Nanobody design against growth inhibitor PemK

The target, growth inhibitor PemK from Alphaproteobacteria: MSLPTPEPGLVIPYAYLWRHEHRKGQEEGRKVRPSVIVLSVQSPKGGAPRVTVAPITHTPPAKDGEAVELPPRVKQALGLDDDRSWIVLDEVNQFAWPGYDIRPVPGSKDRFAYGFIPPKLYDTVISRILELAAARRVTEILRD

The starting nanobody, numbered sequentially along its chain: EVQLVESGGGLVQAGGSLRLSCVASGIYLREVIMAWYRQPPGNERDWVATIHNSITKYADSVKGRFTVSRDNAKNTLYLQMNSLEPEDTATYYCWDQFNKIWGQGTLVTVSS

Here is the predicted structure of the unmutated complex.
């Protein structure tokens, strides 16, 4: 049994720490949620890759452009629930893989990933993050 | 340590072209979000272009004239600037978005 290789587009169960929780002095996320690996960055010097994850939530975004909705077909393919969900892109958590916050997929002892979002959806996510970053609207929270 | 070194700036006539380079060390450019910014004399830094993989975004003021690209084998980011205007005069910087690393800058002067 081993953890997955952290690759862009992989969805993992992760104890994501929200920006508002971090501002209140919390050091741990309150619950585990599916989170999308947006970036996985290797150092030429070696060592663990640094991973950037964006959280998935049932809370609709306050503004268009701050999140991308997961299509129901994608949610079904990943084994997620039937409720509407969004990938939130105006905040991310960053950490050295695997960190301390990855969890097994619910109902599994040995599986630590839901699967990949489709490449076309990943491109949409990246395009949106590039827009938000250009507008200086992406908050990074370091977990390590 | 991540380091970014820009080059290719200089004096160019309006309507001309120039290609800037940004050589990176301590990271693989293909894995990060990279951007170009510029700082006109006496002004703040303005966003110019951003790239990750094949996805690019441009400020409205440079769309159709500037192209950001990278050469992963050389670990180098490029900014091709065409149809230059005097308003493009600035110090140009490359930027690693998530590591928050700036290069030293390279000056571009566009004369009329």
């Amino acid at each position: 049994m081993s953890l997955p290789t952290p690759e862009p587009g992989l969805v993992i169960p992760y104890a994501y720490l929200w920006r508002h929780e971090h501002r209140k002095g919390q050091e741990e996320g309150r619950k585990v949620r599916p989170s999308v690996i947006v970036l996985s960055v290797q150092s030429p010097k070696g060592g663990a890759p640094r991973v950037t994850v964006a959280p998935i939530t049932h809370t609709p975004p306050a503004k268009d452009g701050e999140a991308v909705e997961l299509p129901p077909r994608v949610k079904q393919a990943l084994g997620l629930d039937d409720d509407r969900s969004w990938i939130v892109l105006d905040e991310v958590n960053q950490f050295a893989w695997p960190g301390y916050d990855i969890r097994p997929v619910p109902g599994s002892k040995d599986r630590f990933a839901y699967g990949f979002i489709p490449p076309k959806l990943y491109d949409t996510v990246i395009s949106r993050i590039l827009e938000l970053a250009a507008a200086r609207r992406v908050t990074e929270i370091l977990r390590d | 340590e991540v380091q970014l070194v820009e080059s290719g700036g200089g004096l160019v006539q309006a309507g001309g072209s120039l290609r800037l380079s940004c050589v990176a060390s301590g990271i693989y450019l293909r894995e990060v979000i990279m951007a170009w910014y510029r700082q006109p004399p006496g002004n703040e830094r303005d966003w110019v272009a951003t790239i990750h993989n094949s996805i690019t975004k441009y400020a409205d003021s440079v769309k159709g004239r500037f192209t950001v690209s990278r050469d992963n084998a050389k670990n180098t980011l490029y900014l091709q600037m065409n149809s230059l205007e005097p308003e493009d005069t600035a110090t140009y910087y490359c930027w690693d978005q998530f590591n928050k690393i700036w290069g030293q800058g390279t000056l571009v002067t566009v004369s009329s």

All structures and outcomes here are computed rather than measured, with each replacement's effect inferred from a prediction of the interface.

1. Q: If the nanobody carried p.Ile55Pro, would it outbind the starting design? A: Probably not; it is predicted to fall far short. In CDR2, Ile55 lies against the target's helical Asp123, Ile126, Ser127 and Leu130. With proline, no reliable binding position emerges, perhaps because the ring covers less of the helix and constrains the loop.

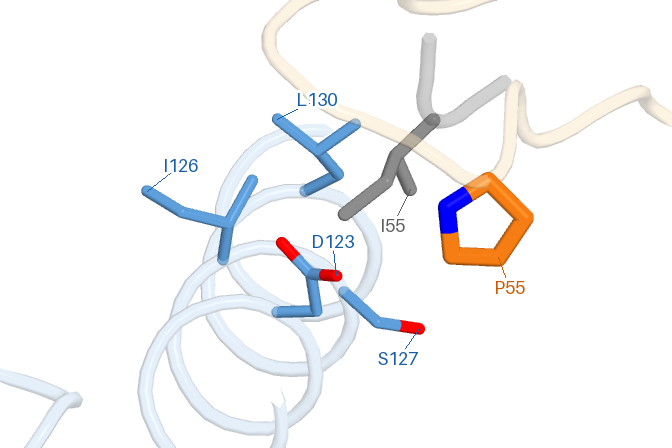
Replacement p.Ile55Pro overlaid on the starting pose, with the old side chain gray, the new one orange, and target Asp123, Ile126, Ser127 and Leu130 blue. Dashes in these pictures mark polar contacts in a single prediction; the text goes by what most predictions agree on, which may be fewer bonds.

2. Q: Is p.Phe98Leu an improvement over the starting design? A: No, it is a large predicted step backward. Phe98 in CDR3 rests on the target's strand residue Leu39. Leucine is also hydrophobic, yet this candidate cannot be placed with confidence, suggesting that the broad aromatic ring matters.

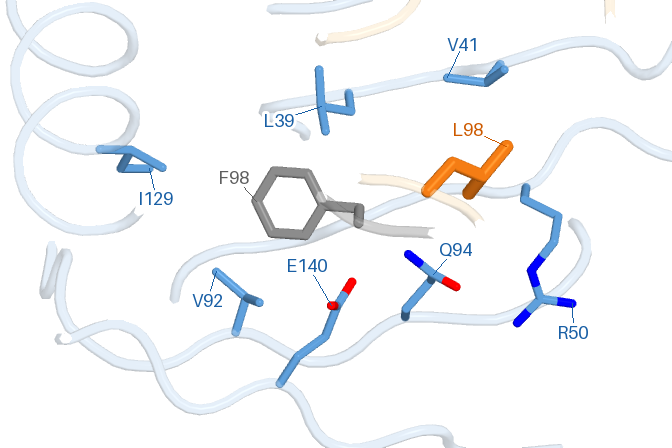
Replacement p.Phe98Leu among target residues including Leu39, Gln94 and Glu140.

3. Q: Can p.Ile33Leu be regarded as beneficial for engaging PemK? A: No, it is modelled as highly detrimental. Ile33 in CDR1 bridges target Leu39 and Leu130. Leucine, equal in size but differently branched, leaves the complex uncertain, so shape probably counts here.

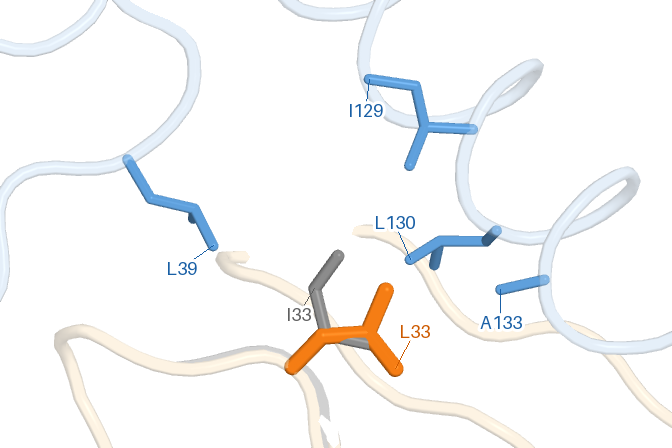
Replacement p.Ile33Leu overlaid on the starting pose beside target Leu39, Ile129, Leu130 and Ala133.

4. Q: What is the binding outcome of p.Ile51Val? A: A large predicted improvement, making this the working design. Both side chains at this CDR2 position only graze target Leu130, while elsewhere the binder's Gln97 gains a hydrogen bond to target Glu140. The benefit may be indirect, since contacts at position 51 do not explain it.

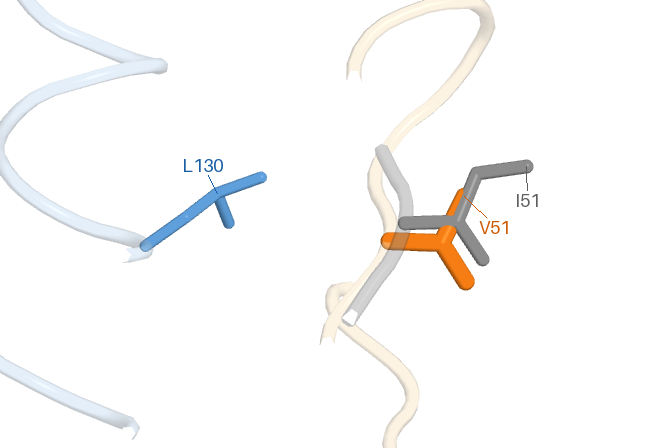
Replacement p.Ile51Val beside target Leu130.

5. Q: Would a p.Phe98Ile candidate beat the working design? A: Probably not; its predicted binding is much poorer. The binder's Phe98 now contacts target Leu39, Thr52 and Gln94, whereas isoleucine yields no dependable arrangement. Like leucine, it presumably cannot cover these strands as a flat ring does.

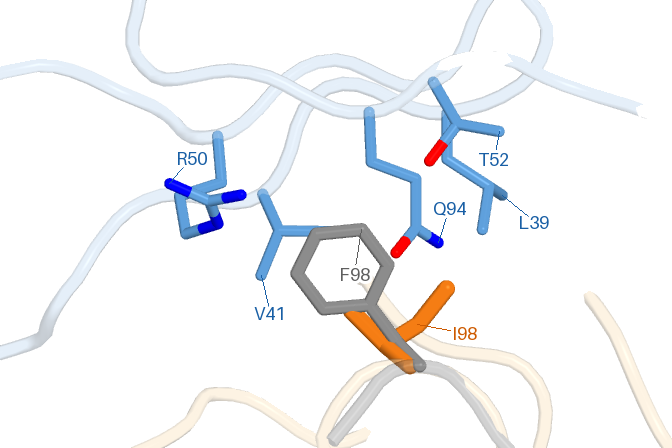
Replacement p.Phe98Ile overlaid on the earlier pose near target Leu39, Thr52 and Gln94.

6. Q: Does p.Glu31Ile improve on the working design? A: No, it is a major computed setback. Glu31 in CDR1 leans on target Val41 and Gln42 and hydrogen-bonds to the latter's backbone. Isoleucine's side chain cannot form such bonds, which may be why this candidate's placement is unresolved.

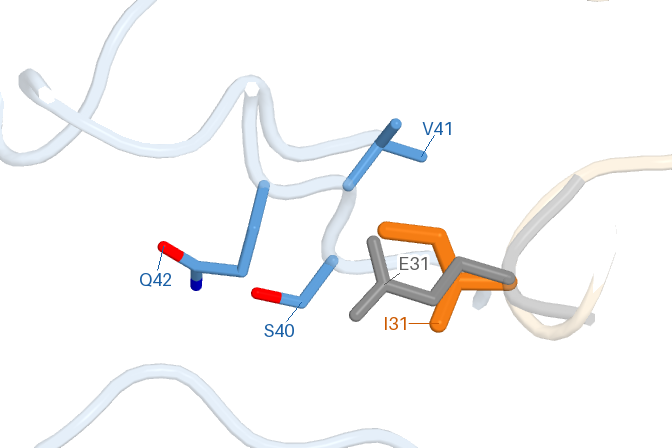
Replacement p.Glu31Ile overlaid on the earlier pose beside target Ser40, Val41 and Gln42.

7. Q: Is p.Glu31Gly beneficial for engaging the target? A: No, it is predicted to be detrimental. Glycine merely brushes target Leu39 and Val41, and the hydrogen bond to target Gln42 disappears. The loss is milder than with isoleucine, possibly because glycine puts no nonpolar bulk beside the target's backbone.

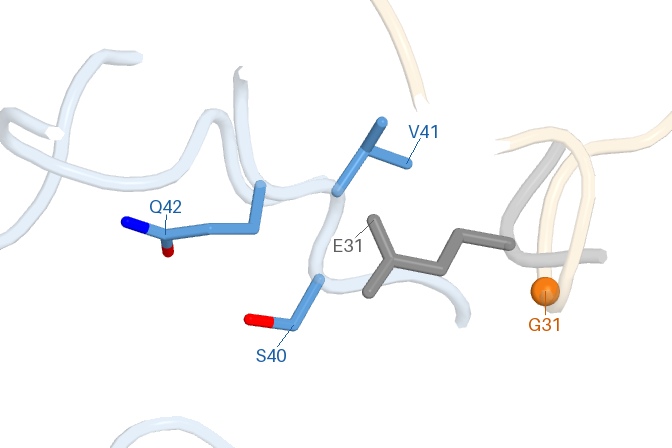
Replacement p.Glu31Gly with target Ser40, Val41 and Gln42.

8. Q: What does p.Val32Tyr do to binding? A: It brings a steep predicted reduction. Val32 in CDR1 sits against target Val41, a pairing of small hydrophobic groups. Tyrosine gives no trustworthy complex and may simply be too big.

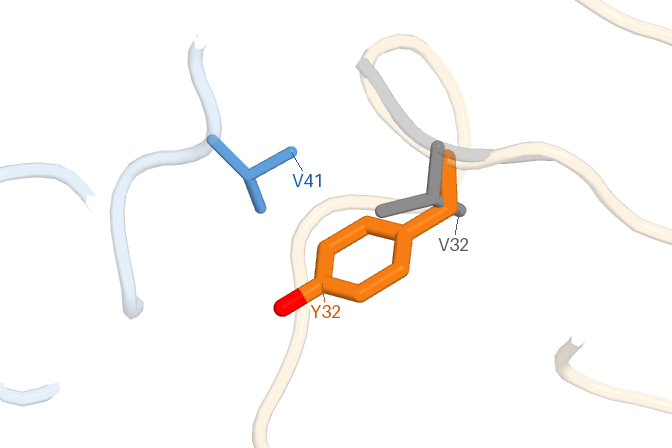
Replacement p.Val32Tyr next to target Val41.

9. Q: Assuming p.Gly26Arg were built, would it outbind the working design? A: Probably not; it is expected to trail badly. Gly26 in CDR1 hardly reaches target Pro44, yet arginine leaves the nanobody's position in doubt. So faint a contact explains little; the loop may need glycine's flexibility.

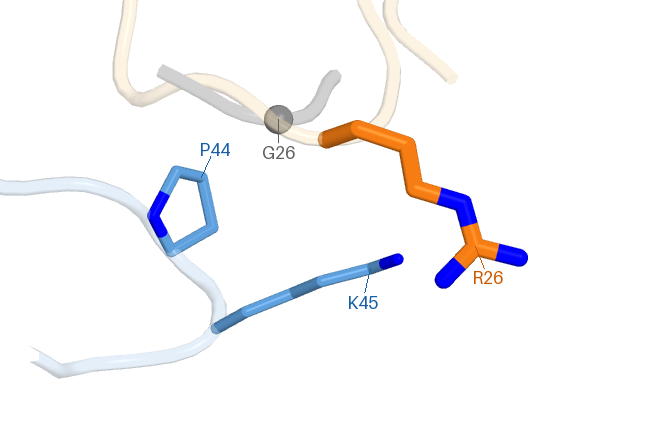
Replacement p.Gly26Arg near target Pro44 and Lys45.

10. Q: Is p.Lys57His an advance on the working design? A: No, predicted binding drops sharply. Lys57 in CDR2 runs along target Ser127, Leu130 and Glu131, hydrogen-bonding to the serine and forming a salt bridge with the glutamate. Histidine produces no convincing fit, plausibly because it is shorter and mostly uncharged.

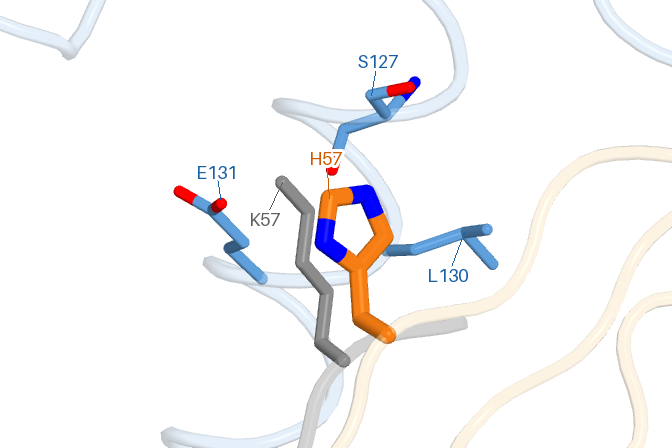
Replacement p.Lys57His with target Ser127, Leu130 and Glu131.

11. Q: Can p.Ile27Tyr be considered helpful for binding? A: No, it is computed to be very harmful. Ile27 in CDR1 only skims target Pro44, and with tyrosine the binding mode becomes unclear. The contacts offer no explanation, though a bulky ring might disturb the loop's own packing.

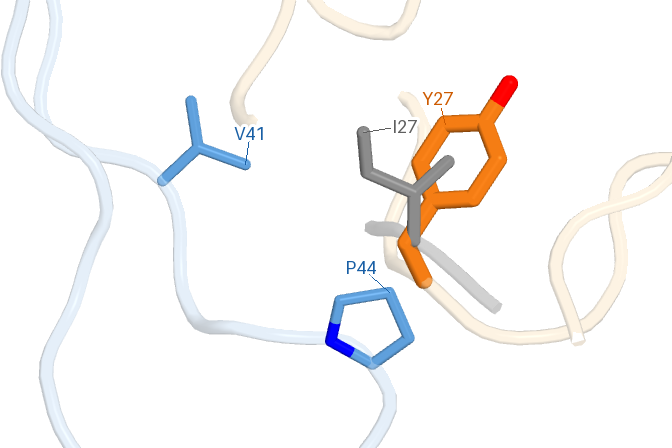
Replacement p.Ile27Tyr near target Val41 and Pro44.

12. Q: How does binding respond to p.Gln97Glu? A: With a predicted improvement, so it joins p.Ile51Val in the working design. This CDR3 residue stays against target Ala133 but loses its hydrogen bond to target Glu140. That bond appears dispensable, and the contacts do not reveal why a negative charge is favored.

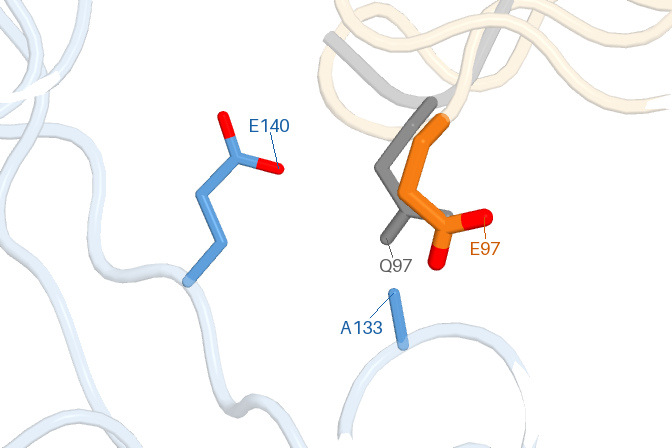
Replacement p.Gln97Glu with target Ala133 and Glu140.

13. Q: Would p.Ile33Thr outperform this working design? A: Probably not; its modelled binding is far weaker. The binder's Ile33 touches target Leu39 and Leu130, while threonine gives no credible placement. It keeps isoleucine's branch point but is smaller and polar, likely a poor match for two leucines.

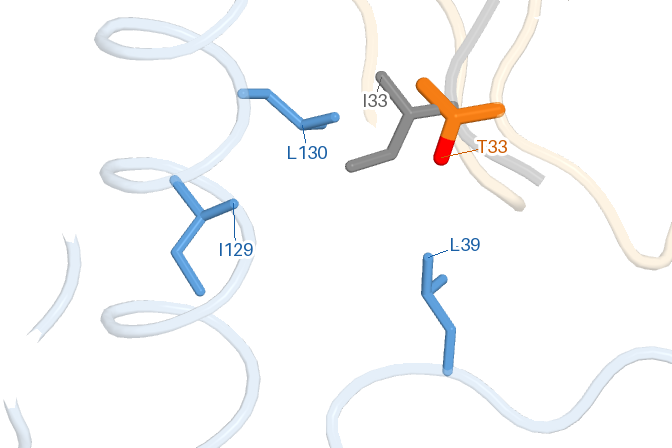
Replacement p.Ile33Thr beside target Leu39, Ile129 and Leu130.

14. Q: Is p.Glu97Arg an improvement over the working design? A: No, it is predicted to be a long step backward. The binder's Glu97 rests on target Ala133, but with arginine the complex cannot be reliably modelled. Since glutamine and glutamate both fit, added length, positive charge or both may be responsible.

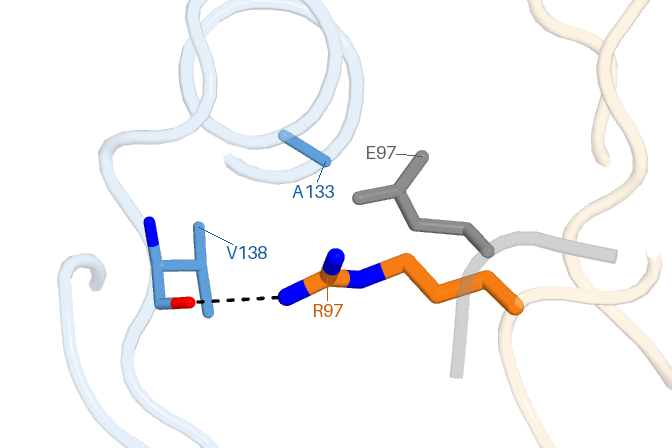
Replacement p.Glu97Arg near target Ala133 and Val138.

15. Q: Does p.Ile55Leu benefit engagement of PemK? A: No, it is expected to be detrimental. Leucine retains contact with target Ile126, Ser127 and Leu130 but loses Asp123. The binder's His52 picks up target Leu39, which does not compensate. Isoleucine's branching seems to suit this helix better.

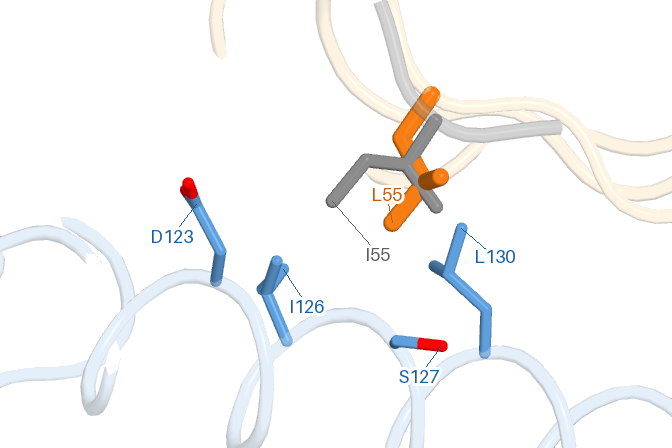
Replacement p.Ile55Leu along target Asp123, Ile126, Ser127 and Leu130.

16. Q: What is the outcome of p.Glu31Ile now that the working design carries Glu97? A: Again, a large reduction in predicted binding. Glu31's contacts with target Val41 and Gln42, including the backbone hydrogen bond, give way to an uncertain complex. The apparent preference for a polar side chain persists.

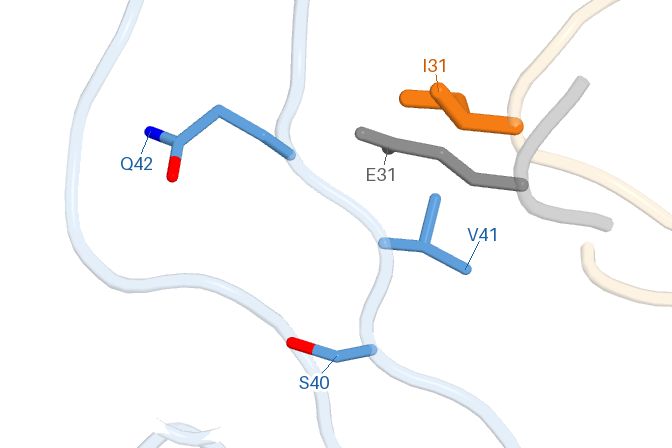
Replacement p.Glu31Ile with target Ser40, Val41 and Gln42.

17. Q: If p.Ile55Tyr were made, would it beat the working design? A: Probably not; it is predicted to lag far behind. Ile55 spans target Asp123, Ile126, Ser127 and Leu130, whereas tyrosine finds no assured fit. Together with proline and leucine, this suggests a surface selective for both size and shape.

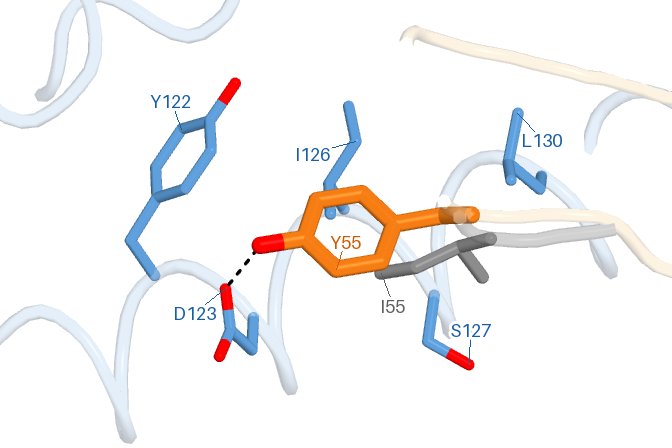
Replacement p.Ile55Tyr beside target Tyr122, Asp123, Ile126, Ser127 and Leu130.

18. Q: Is p.Glu31Asp an improvement over the working design? A: Yes, a predicted improvement, and it is kept. Aspartate gives up packing against target Gln42 but preserves the hydrogen bond to its backbone and the contact with target Val41. A shorter, less flexible side chain may make that bond at a lower cost in lost motion.

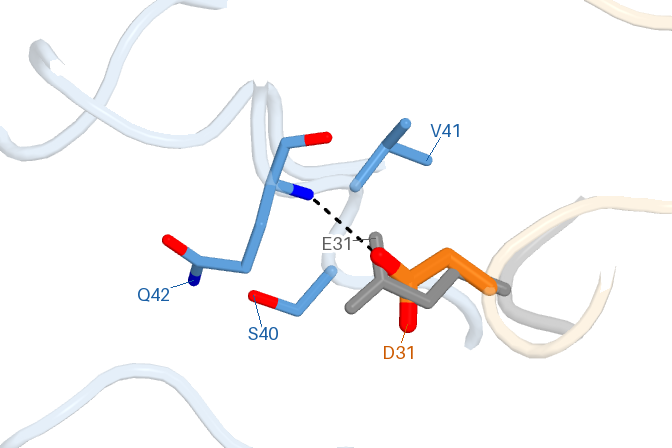
Replacement p.Glu31Asp with target Ser40, Val41 and Gln42.

The best design overall, p.Glu31Asp + p.Ile51Val + p.Gln97Glu, has a confidently modelled interface and is predicted to bind far better than the start: EVQLVESGGGLVQAGGSLRLSCVASGIYLRDVIMAWYRQPPGNERDWVATVHNSITKYADSVKGRFTVSRDNAKNTLYLQMNSLEPEDTATYYCWDEFNKIWGQGTLVTVSS

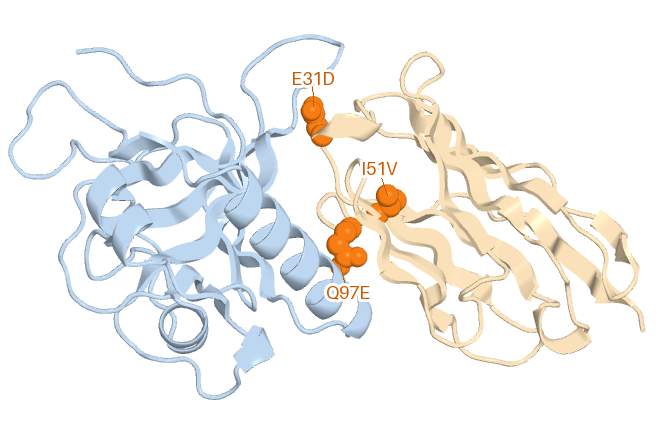
The final complex, with PemK pale blue, the nanobody pale orange, and side chains that differ from the start as orange spheres.

The predictions favor a binder that covers PemK's Leu39, Val41, Ile126 and Leu130 with closely fitted hydrophobic side chains: a small Val32, isoleucines at 33 and 55, and an aromatic Phe98. Around these, they favor a short acidic Asp31 that hydrogen-bonds to the backbone of target Gln42, and a long, positive Lys57 that reaches target Ser127 and Glu131. The binder's Val51 and Glu97 are also preferred, for reasons the contacts leave open. Its Tyr28, Trp47, Thr50 and His52 add packing, and its Lys100 forms a salt bridge with target Glu140, although these positions remain untested.

In the binder, the predictions argue against bulky replacements at 26, 27 and 32, isoleucine or glycine at 31, histidine at 57 and arginine at 97. At 33, 55 and 98, they disfavor even a seemingly mild swap to leucine.